Q: What surface of the target does the binder cover?

A: The target is a CBS domain-containing protein from Clostridiaceae, possibly just one domain of it. The site spans several helices, neighbouring strands and the loops around them. Every structure and binding outcome here is computed rather than measured.

Q: The target sequence is: MLVKTIILPKKDLITVTSDTTIGRALEIMDQNKFLSIPVVDGEYFKGSIAQDIIYKFYFEKGADKKSLLEDFSVSHLLTKSIPKINLYEEVEKAVGLLEETHVSFVAVVDEFDKFVGILTHHAVFEQYTNVFGLNKGERMAVTAYDVPGQISRLSKILTENQADIISFVVIDPKSVTDVREIVVRMKTKNLEIIKEKVKAAGFKVV

The starting design, a 73-residue minibinder, is: MSDEDEVELLAENLSGEDFEEAILSYRDPKRLQRFVNRYSPDGNRNYSDEALERFARALLRRLLKLLRSVKRR

In silico complex, binder last:
């Protein structure tokens, strides 16, 4: 799955520029209840500015409040270490960046380094919901020994009992080589009967 | 154990079905608050934004492990 499918696009974002005053940036954050804002100059991502960084600067300088808010721009307090990822990268890589760097978002760019949007935790969870059909039909999870034909055996039981399969996901537990987890979502009125037949066939229903 | 530690541990140990329900609850702060409270001693805590952020980060770690483990064939 590509990053381009789950971005919050630039056109739907509130951003500021490097030349925006710190006072104006803080006002925008307060009005929208944001803790940070993307900084974009024309078509290019520059970083972010965070409310707590502004307050820390203010406390450390000890100068007149109005002077600090009006005389300094976003460029002075810019956080440049926000990760960037290309539109055509896999979502898994973006999830890794979000997890590893503890940022609130990853900047998304095209092949010319032009800013096209951001990727957030919310977008990742939403896409997981859509791809795996969460909240649709009935869920059954099983563990099975990793031997030939187990997927075929399970699929046959489901089909013979008129389960309409929505999703069928095989999880390879890298720490245990003998056992797989299989998660199935299906439309059926006979879930308990199906579970019993699956157990009778030697699968462990979890 | 702090509230933050409790909810992080909860996220790490959710069953597959409860993990999926946690993901479904993330969009709505009130729904997420109710979800986490199902596992609290009182059922009536007001978890801070920091606690819920740590919960969400733990869910993200599990999702990353899941995505790395998935074979779609």
């Amino acid at each position: 799955m590509l990053v381009k499918t789950i971005i919050l696009p630039k056109k739907d974002l509130i951003t500021v520029t490097s030349d925006t005053t710190i006072g104006r940036a803080l006002e925008i954050m307060d009005q929208n209840k944001f803790l940070s804002i993307p900084v974009v100059d024309g078509e290019y991502f520059k970083g972010s500015i965070a409310q707590d960084i502004i307050y820390k600067f203010y406390f450390e300088k000890g100068a007149d409040k109005k002077s600090l808010l009006e005389d300094f721009s976003v460029s002075h307090l810019l956080t440049k270490s926000i990760p960037k990822i290309n539109l055509y990268e896999e979502v898994e890589k973006a999830v890794g960046l979000l997890e590893e760097t503890h940022v609130s978002f990853v900047a998304v760019v095209d092949e010319f380094d032009k800013f096209v949007g951001i990727l957030t935790h919310h977008a990742v969870f939403e896409q997981y919901t859509n791809v795996f059909g969460l909240n649709k039909g009935e869920r059954m999870a099983v563990t099975a020994y990793d031997v030939p034909g187990q997927i075929s055996r399970l699929s046959k039981i489901l089909t013979e009992n008129q389960a309409d399969i929505i999703s069928f996901v095989v999880i390879d537990p890298k720490s245990v080589t003998d056992v797989r987890e299989i998660v199935v979502r299906m439309k059926t009125k006979n879930l308990e009967i199906i579970k019993e037949k699956v157990k009778a066939a030697g699968f462990k229903v979890v | 154990m702090s509230d933050e530690d409790e909810v992080e541990l909860l996220a790490e140990n959710l069953s597959g079905e409860d993990f999926e329900e946690a993901i479904l609850s993330y969009r709505d702060p009130k729904r997420l608050q109710r979800f986490v409270n199902r596992y609290s001693p009182d059922g009536n805590r007001n978890y801070s934004d920091e606690a819920l952020e740590r919960f969400a980060r733990a869910l993200l770690r599990r999702l990353l492990k899941l995505l790395r483990s998935v074979k779609r064939r």

Each step mutates the baseline, meaning the best binder so far. Tell me whether the variant with Glu17→Gln, Arg61→Phe and Leu66→Gly gains or loses affinity.

A: It loses predicted affinity, so the start remains the baseline. Binder position 17 is in helix 2, and 61 and 66 are in helix 4. Neither design can be placed reliably on the target, so contacts cannot explain the loss.

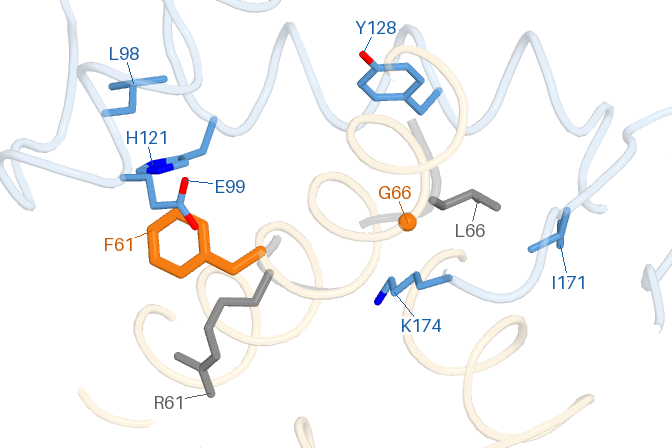
Binder Arg61→Phe and Leu66→Gly, with old side chains in gray, new ones in orange, and target residues including Glu99, His121 and Tyr128 in blue. Each close-up shows one of several predicted models, with close polar atoms joined by dashes; the description keeps to bonds found in a majority of the models.

Q: Would Arg61→Tyr with Ser69→Gly be a gain or a loss for binding?

A: Neither one, by prediction. These helix 4 mutations leave the binding mode unresolved and are not kept.

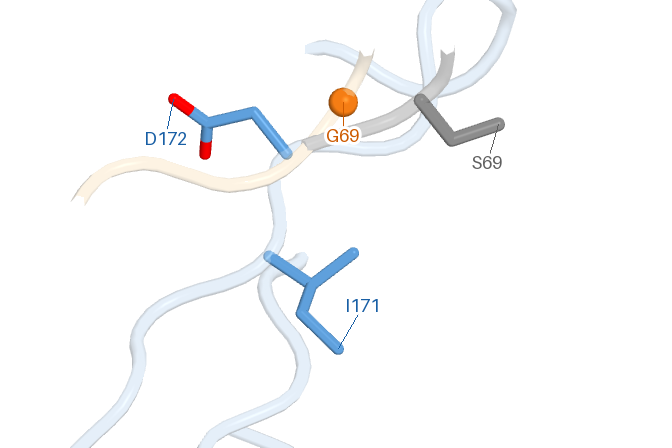
Binder Ser69→Gly, with target Ile171 and Asp172.

Q: Would Glu20→Trp, Leu24→His and Arg73→Ile make a stronger or a weaker candidate?

A: Weaker, the prediction suggests. Two rings enter helix 2 and the binder's tail loses a charge, but there is no dependable complex to show why that hurts.

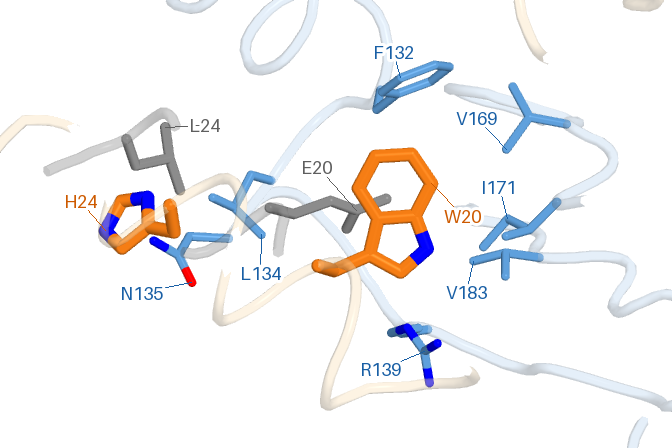
Binder Glu20→Trp and Leu24→His, with target residues including Leu134, Asn135 and Arg139.

Q: Do Leu24→Tyr, Arg61→Met and Leu66→Tyr improve complementarity at the interface?

A: No, predicted binding worsens. Helices 2 and 4 each gain an aromatic side chain, yet the binder's placement stays uncertain, as does the cause.

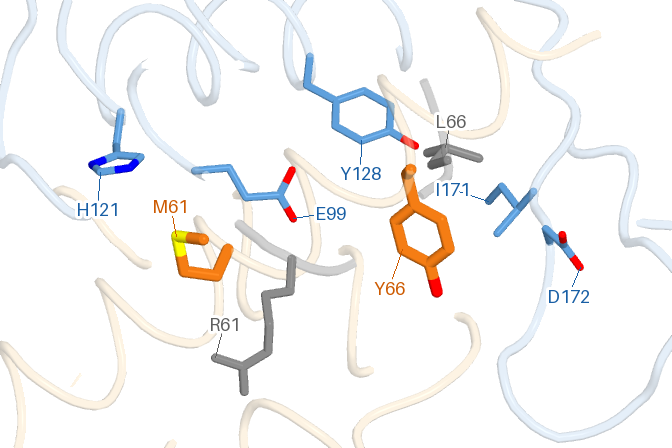
Binder Leu66→Tyr and Arg61→Met, with target residues including Glu99, Tyr128 and Ile171.

Q: Do Glu20→Lys and Arg57→Thr improve binding?

A: No, they are predicted to make it worse. One reverses a charge on helix 2 and the other removes one from helix 4, again with no trustworthy contacts to interpret. The start is still the baseline.

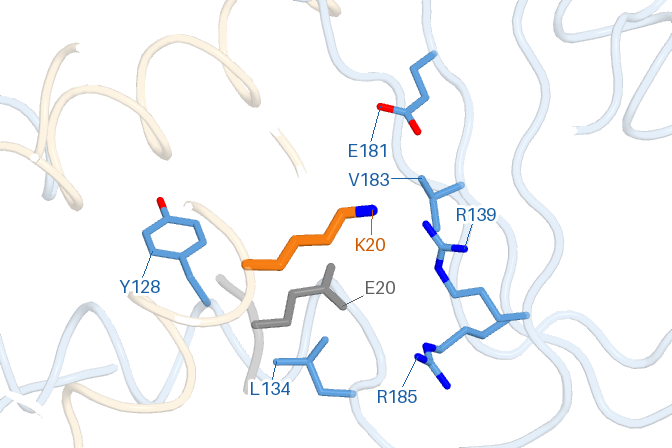
Binder Glu20→Lys, with target residues including Leu134, Arg139 and Arg185.

Q: Describe how the variant with Gly16→Asp and Leu60→Thr binds compared with the baseline.

A: It is predicted to bind far more tightly and becomes the baseline. A previously uncertain complex is now well defined. On helix 4, binder Thr60 rests against target His121 and hydrogen-bonds to it, which a leucine side chain cannot do. On helix 2, binder Asp16 lies near the like charge of target Glu181, though replacing glycine may steady the helix. The threonine offers the more obvious explanation, but neither mutation is tested alone.

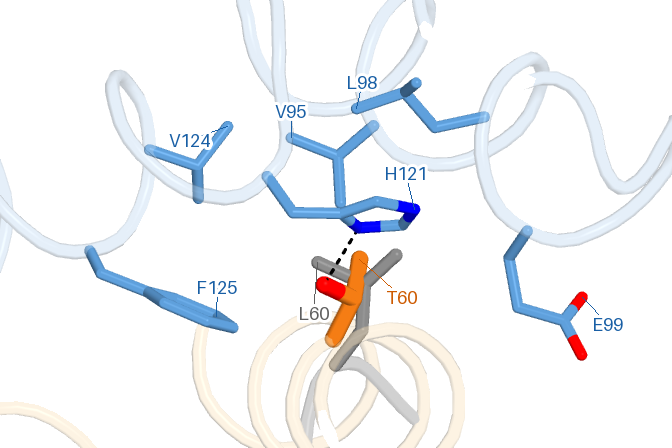
Binder Leu60→Thr, with target residues including His121, Val124 and Phe125.

Q: Tell me whether Tyr26→Phe with Lys71→Arg gains or loses affinity.

A: Neither; predicted affinity is about the same, and the baseline stays. At binder position 26 in helix 2, either ring lies against target Phe125, and contact with target His122 shifts from packing to a backbone hydrogen bond. The hydroxyl therefore looks dispensable. In the tail, binder Lys71 pairs with target Asp172 but sits near the positive target Arg180, while arginine makes no lasting contact. Losing both attraction and repulsion may even out.

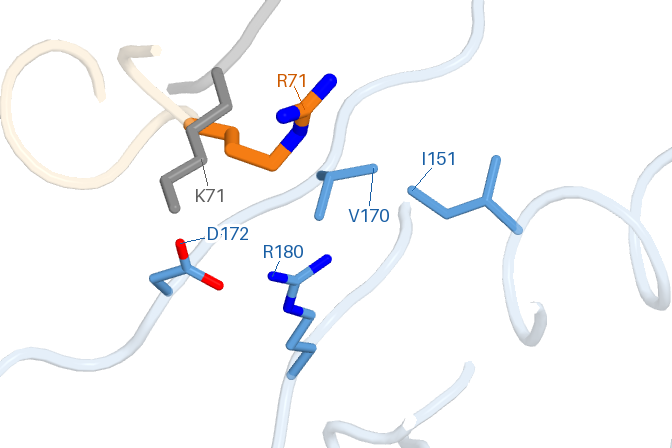
Binder Lys71→Arg, with target residues including Asp172 and Arg180.

Q: Would Ala56→Ile, Leu64→Phe and Arg68→Gln be a gain or a loss?

A: A large predicted loss, with no reliable placement left. In the baseline's helix 4, Ala56 fits against target His121 and Phe125, Leu64 covers target Val95 and Gly96, and Arg68 forms a salt bridge with target Glu92. The two bulkier side chains may crowd close-fitting spots, and glutamine lacks the charge for that bridge, but their effects cannot be separated.

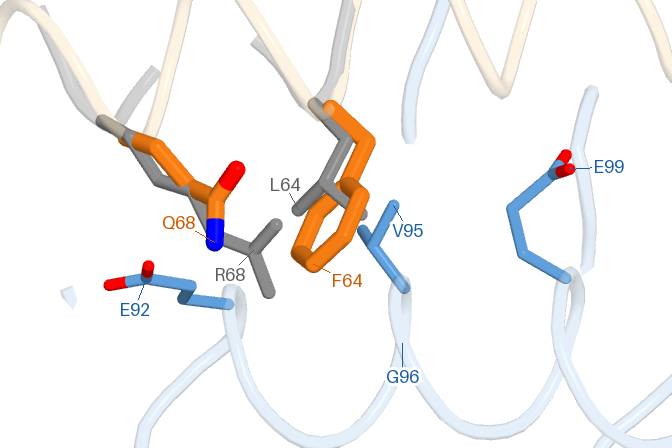
Binder Leu64→Phe and Arg68→Gln, with target Glu92, Val95, Gly96 and Glu99.

Q: Would Glu20→His, Leu66→Met and Arg72→Gln give a stronger or a weaker candidate?

A: Far weaker in the prediction, and the complex becomes uncertain. In the baseline, Glu20 touches target Leu134 and forms salt bridges with target Arg139 and Arg185, which histidine is unlikely to replace. Binder Leu66 lies against target Tyr128 and Ile171, while binder Arg72 has no steady partner. Losing the acid is a plausible cause, though the methionine may contribute.

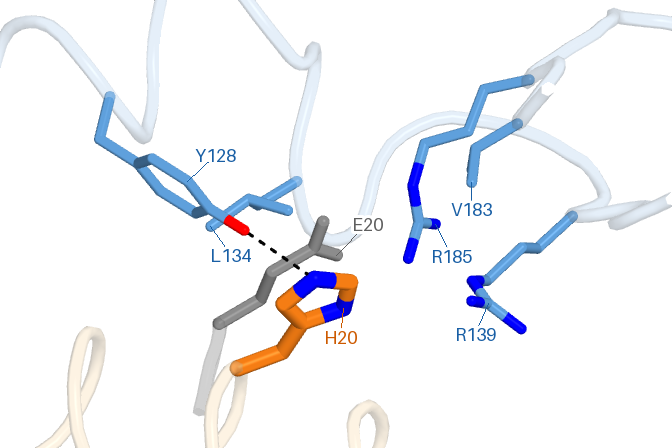
Binder Glu20→His, with target residues including Leu134, Arg139 and Arg185.

Q: Do Asp16→Asn and Arg57→Ser improve complementarity?

A: No, predicted binding is essentially unchanged, and neither is kept. Binder Asn16 replaces the like-charge encounter with target Glu181 with a hydrogen bond. However, binder Arg57 reaches target His102 and His121, whereas the short serine only grazes the latter. A gain and a loss may cancel, or both may matter little.

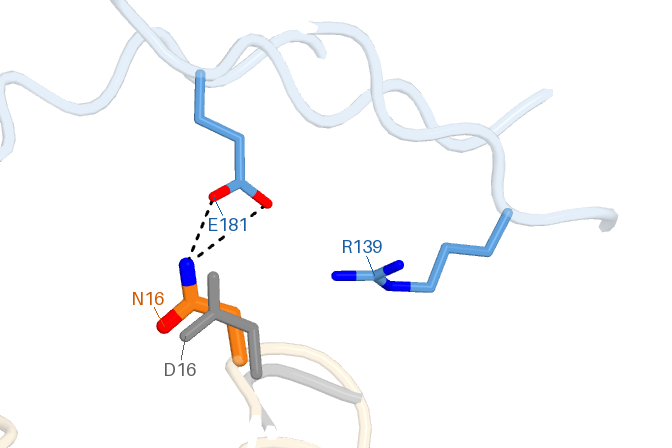
Binder Asp16→Asn, with target Arg139 and Glu181.

Q: Do Ile23→Pro and Leu59→Ile improve binding?

A: No, they make predicted binding much worse, and the binder has no clear position on the target. In the baseline, Ile23 on helix 2 and Leu59 on helix 4 converge on target Phe125, with the isoleucine also meeting target Leu134. Proline probably disrupts helix 2, and branching nearer the backbone at binder position 59 may also spoil the fit.

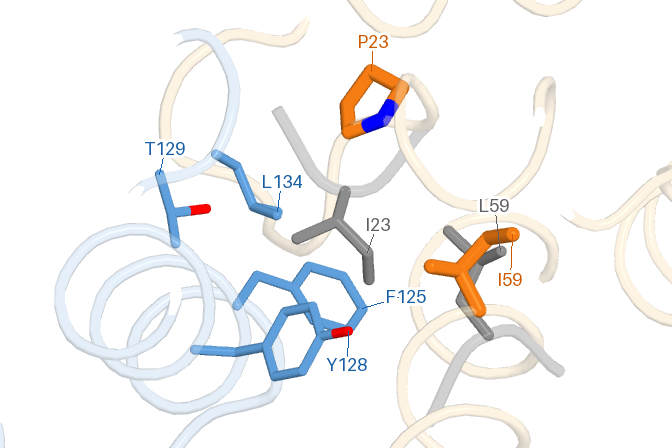
Binder Ile23→Pro and Leu59→Ile laid onto the baseline's pose, with target Phe125, Tyr128, Thr129 and Leu134.

Q: How does the variant with Asp49→Leu and Val70→Gln bind compared with the baseline?

A: More tightly, as modelled, so both mutations are carried forward. On helix 4, binder Asp49 touches target Leu35, while leucine also reaches target Lys33, plausibly suiting the nonpolar parts of both. In the tail, binder Val70 leans on target Val169, while glutamine hydrogen-bonds to the backbone of target Val170. Binder Glu53 also gains contact with target Ser104. Either mutation could account for the improvement.

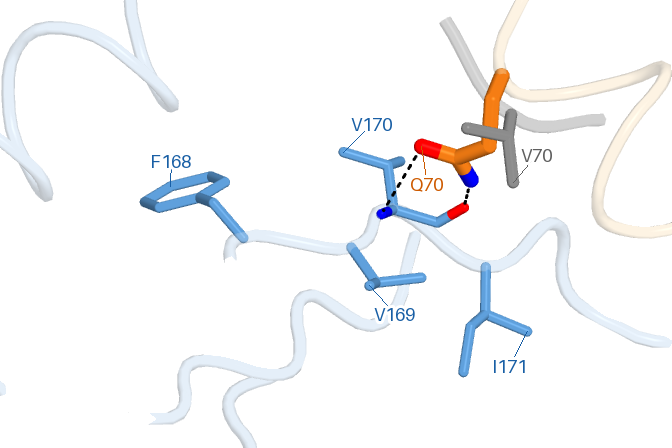
Binder Val70→Gln, with target Phe168, Val169, Val170 and Ile171.

Q: Tell me whether the variant with Glu50→Lys, Leu66→Ile and Lys71→Arg gains or loses affinity.

A: It gains predicted affinity and becomes the baseline, though the contacts explain this poorly. Binder Glu50 rests on target Leu35, which lysine only brushes. Binder Leu66 sits against target Tyr128, Val169 and Ile171, which isoleucine merely skims. Binder Lys71, paired by now with target Glu92, gives way to an arginine with no steady partner. A new hydrogen bond from binder Ser69 to target Asp172 suggests the benefit may be indirect.

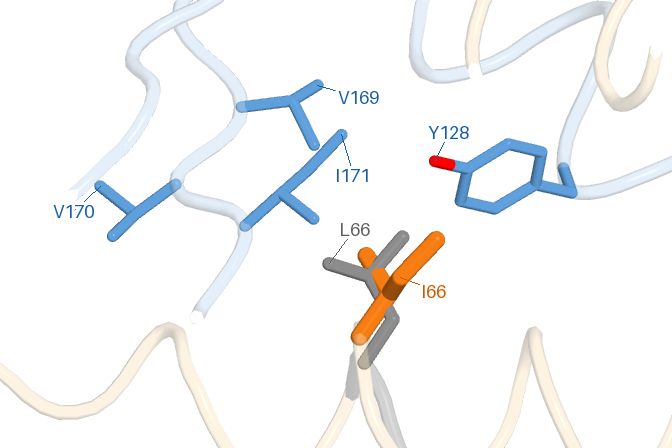
Binder Leu66→Ile, with target Tyr128, Val169, Val170 and Ile171.

Q: Would Glu17→Ser with Glu20→Gln be a gain or a loss?

A: A predicted loss. Binder Glu17 lies against target Arg139, which serine hardly reaches. Binder Gln20 retains contact with target Leu134 and hydrogen-bonds to target Arg139, but the salt bridges to that arginine and target Arg185 disappear. Since glutamine is nearly the size of glutamate, charge probably matters here, although both binder acids are removed together.

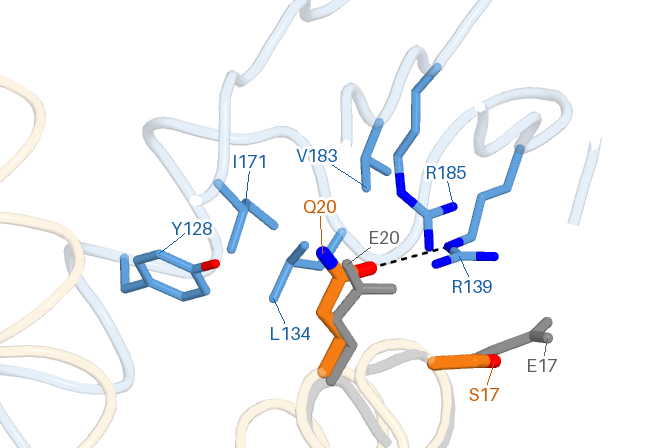
Binder Glu20→Gln and Glu17→Ser, with target residues including Leu134, Arg139 and Arg185.

Q: Would Thr60→Gln, Arg62→Trp and Ile66→Met make a stronger or a weaker candidate?

A: Much weaker, by prediction, with no convincing arrangement on the target. In the baseline's helix 4, Thr60 hydrogen-bonds to target His121, Arg62 has no consistent target contact, and Ile66 touches only lightly. Glutamine may be too long for the threonine's spot despite being polar, but the tryptophan or methionine could also be responsible.

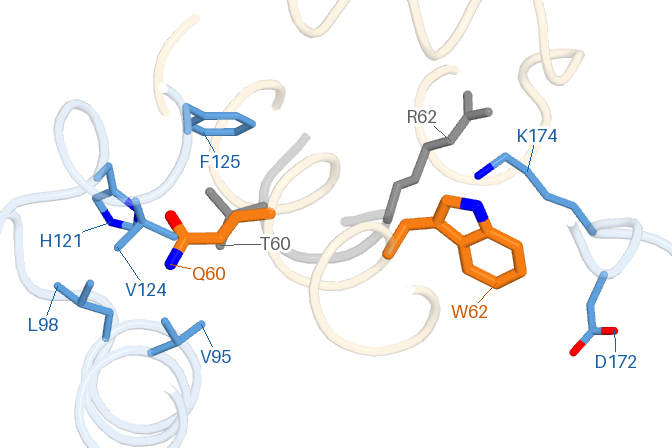
Binder Thr60→Gln and Arg62→Trp, with target residues including His121, Phe125 and Lys174.

Q: Which design comes out best?

A: The one carrying Gly16→Asp, Asp49→Leu, Glu50→Lys, Leu60→Thr, Leu66→Ile, Val70→Gln and Lys71→Arg. It is predicted to bind far better than the start, through a confidently modelled interface.

Its sequence is: MSDEDEVELLAENLSDEDFEEAILSYRDPKRLQRFVNRYSPDGNRNYSLKALERFARALTRRLLKILRSQRRR

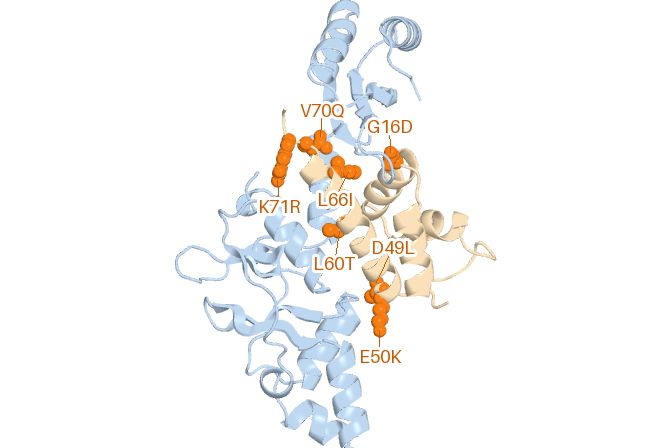
The whole final complex, with the target in pale blue, the binder in pale orange and side chains that differ from the start as orange spheres.

Q: What does this target want from a binder?

A: The predictions favor a close fit around target His121 and Phe125: a compact hydrogen-bonding threonine at binder position 60, a small alanine at 56, aliphatic side chains at 23 and 59, and an aromatic ring at 26. Binder Leu24 and Leu64 extend the nonpolar contact to target Leu134 and Val95, respectively.

Around that core they favor matched charges, especially binder Glu20 facing target Arg139 and Arg185. Binder Arg27, Arg61 and Arg68 pair with target Glu126, Glu99 and Glu92, in that order. At the edges, the favored combination is binder Leu49 beside target Leu35 and binder Gln70 bonding to the backbone of a target strand.

Because the mutations come in groups, these preferences are inferences. On the binder, the predictions argue against removing the acid at 20, putting proline into helix 2, using longer side chains at 60, or adding bulk at 56 and 64 while giving up the charge at 68.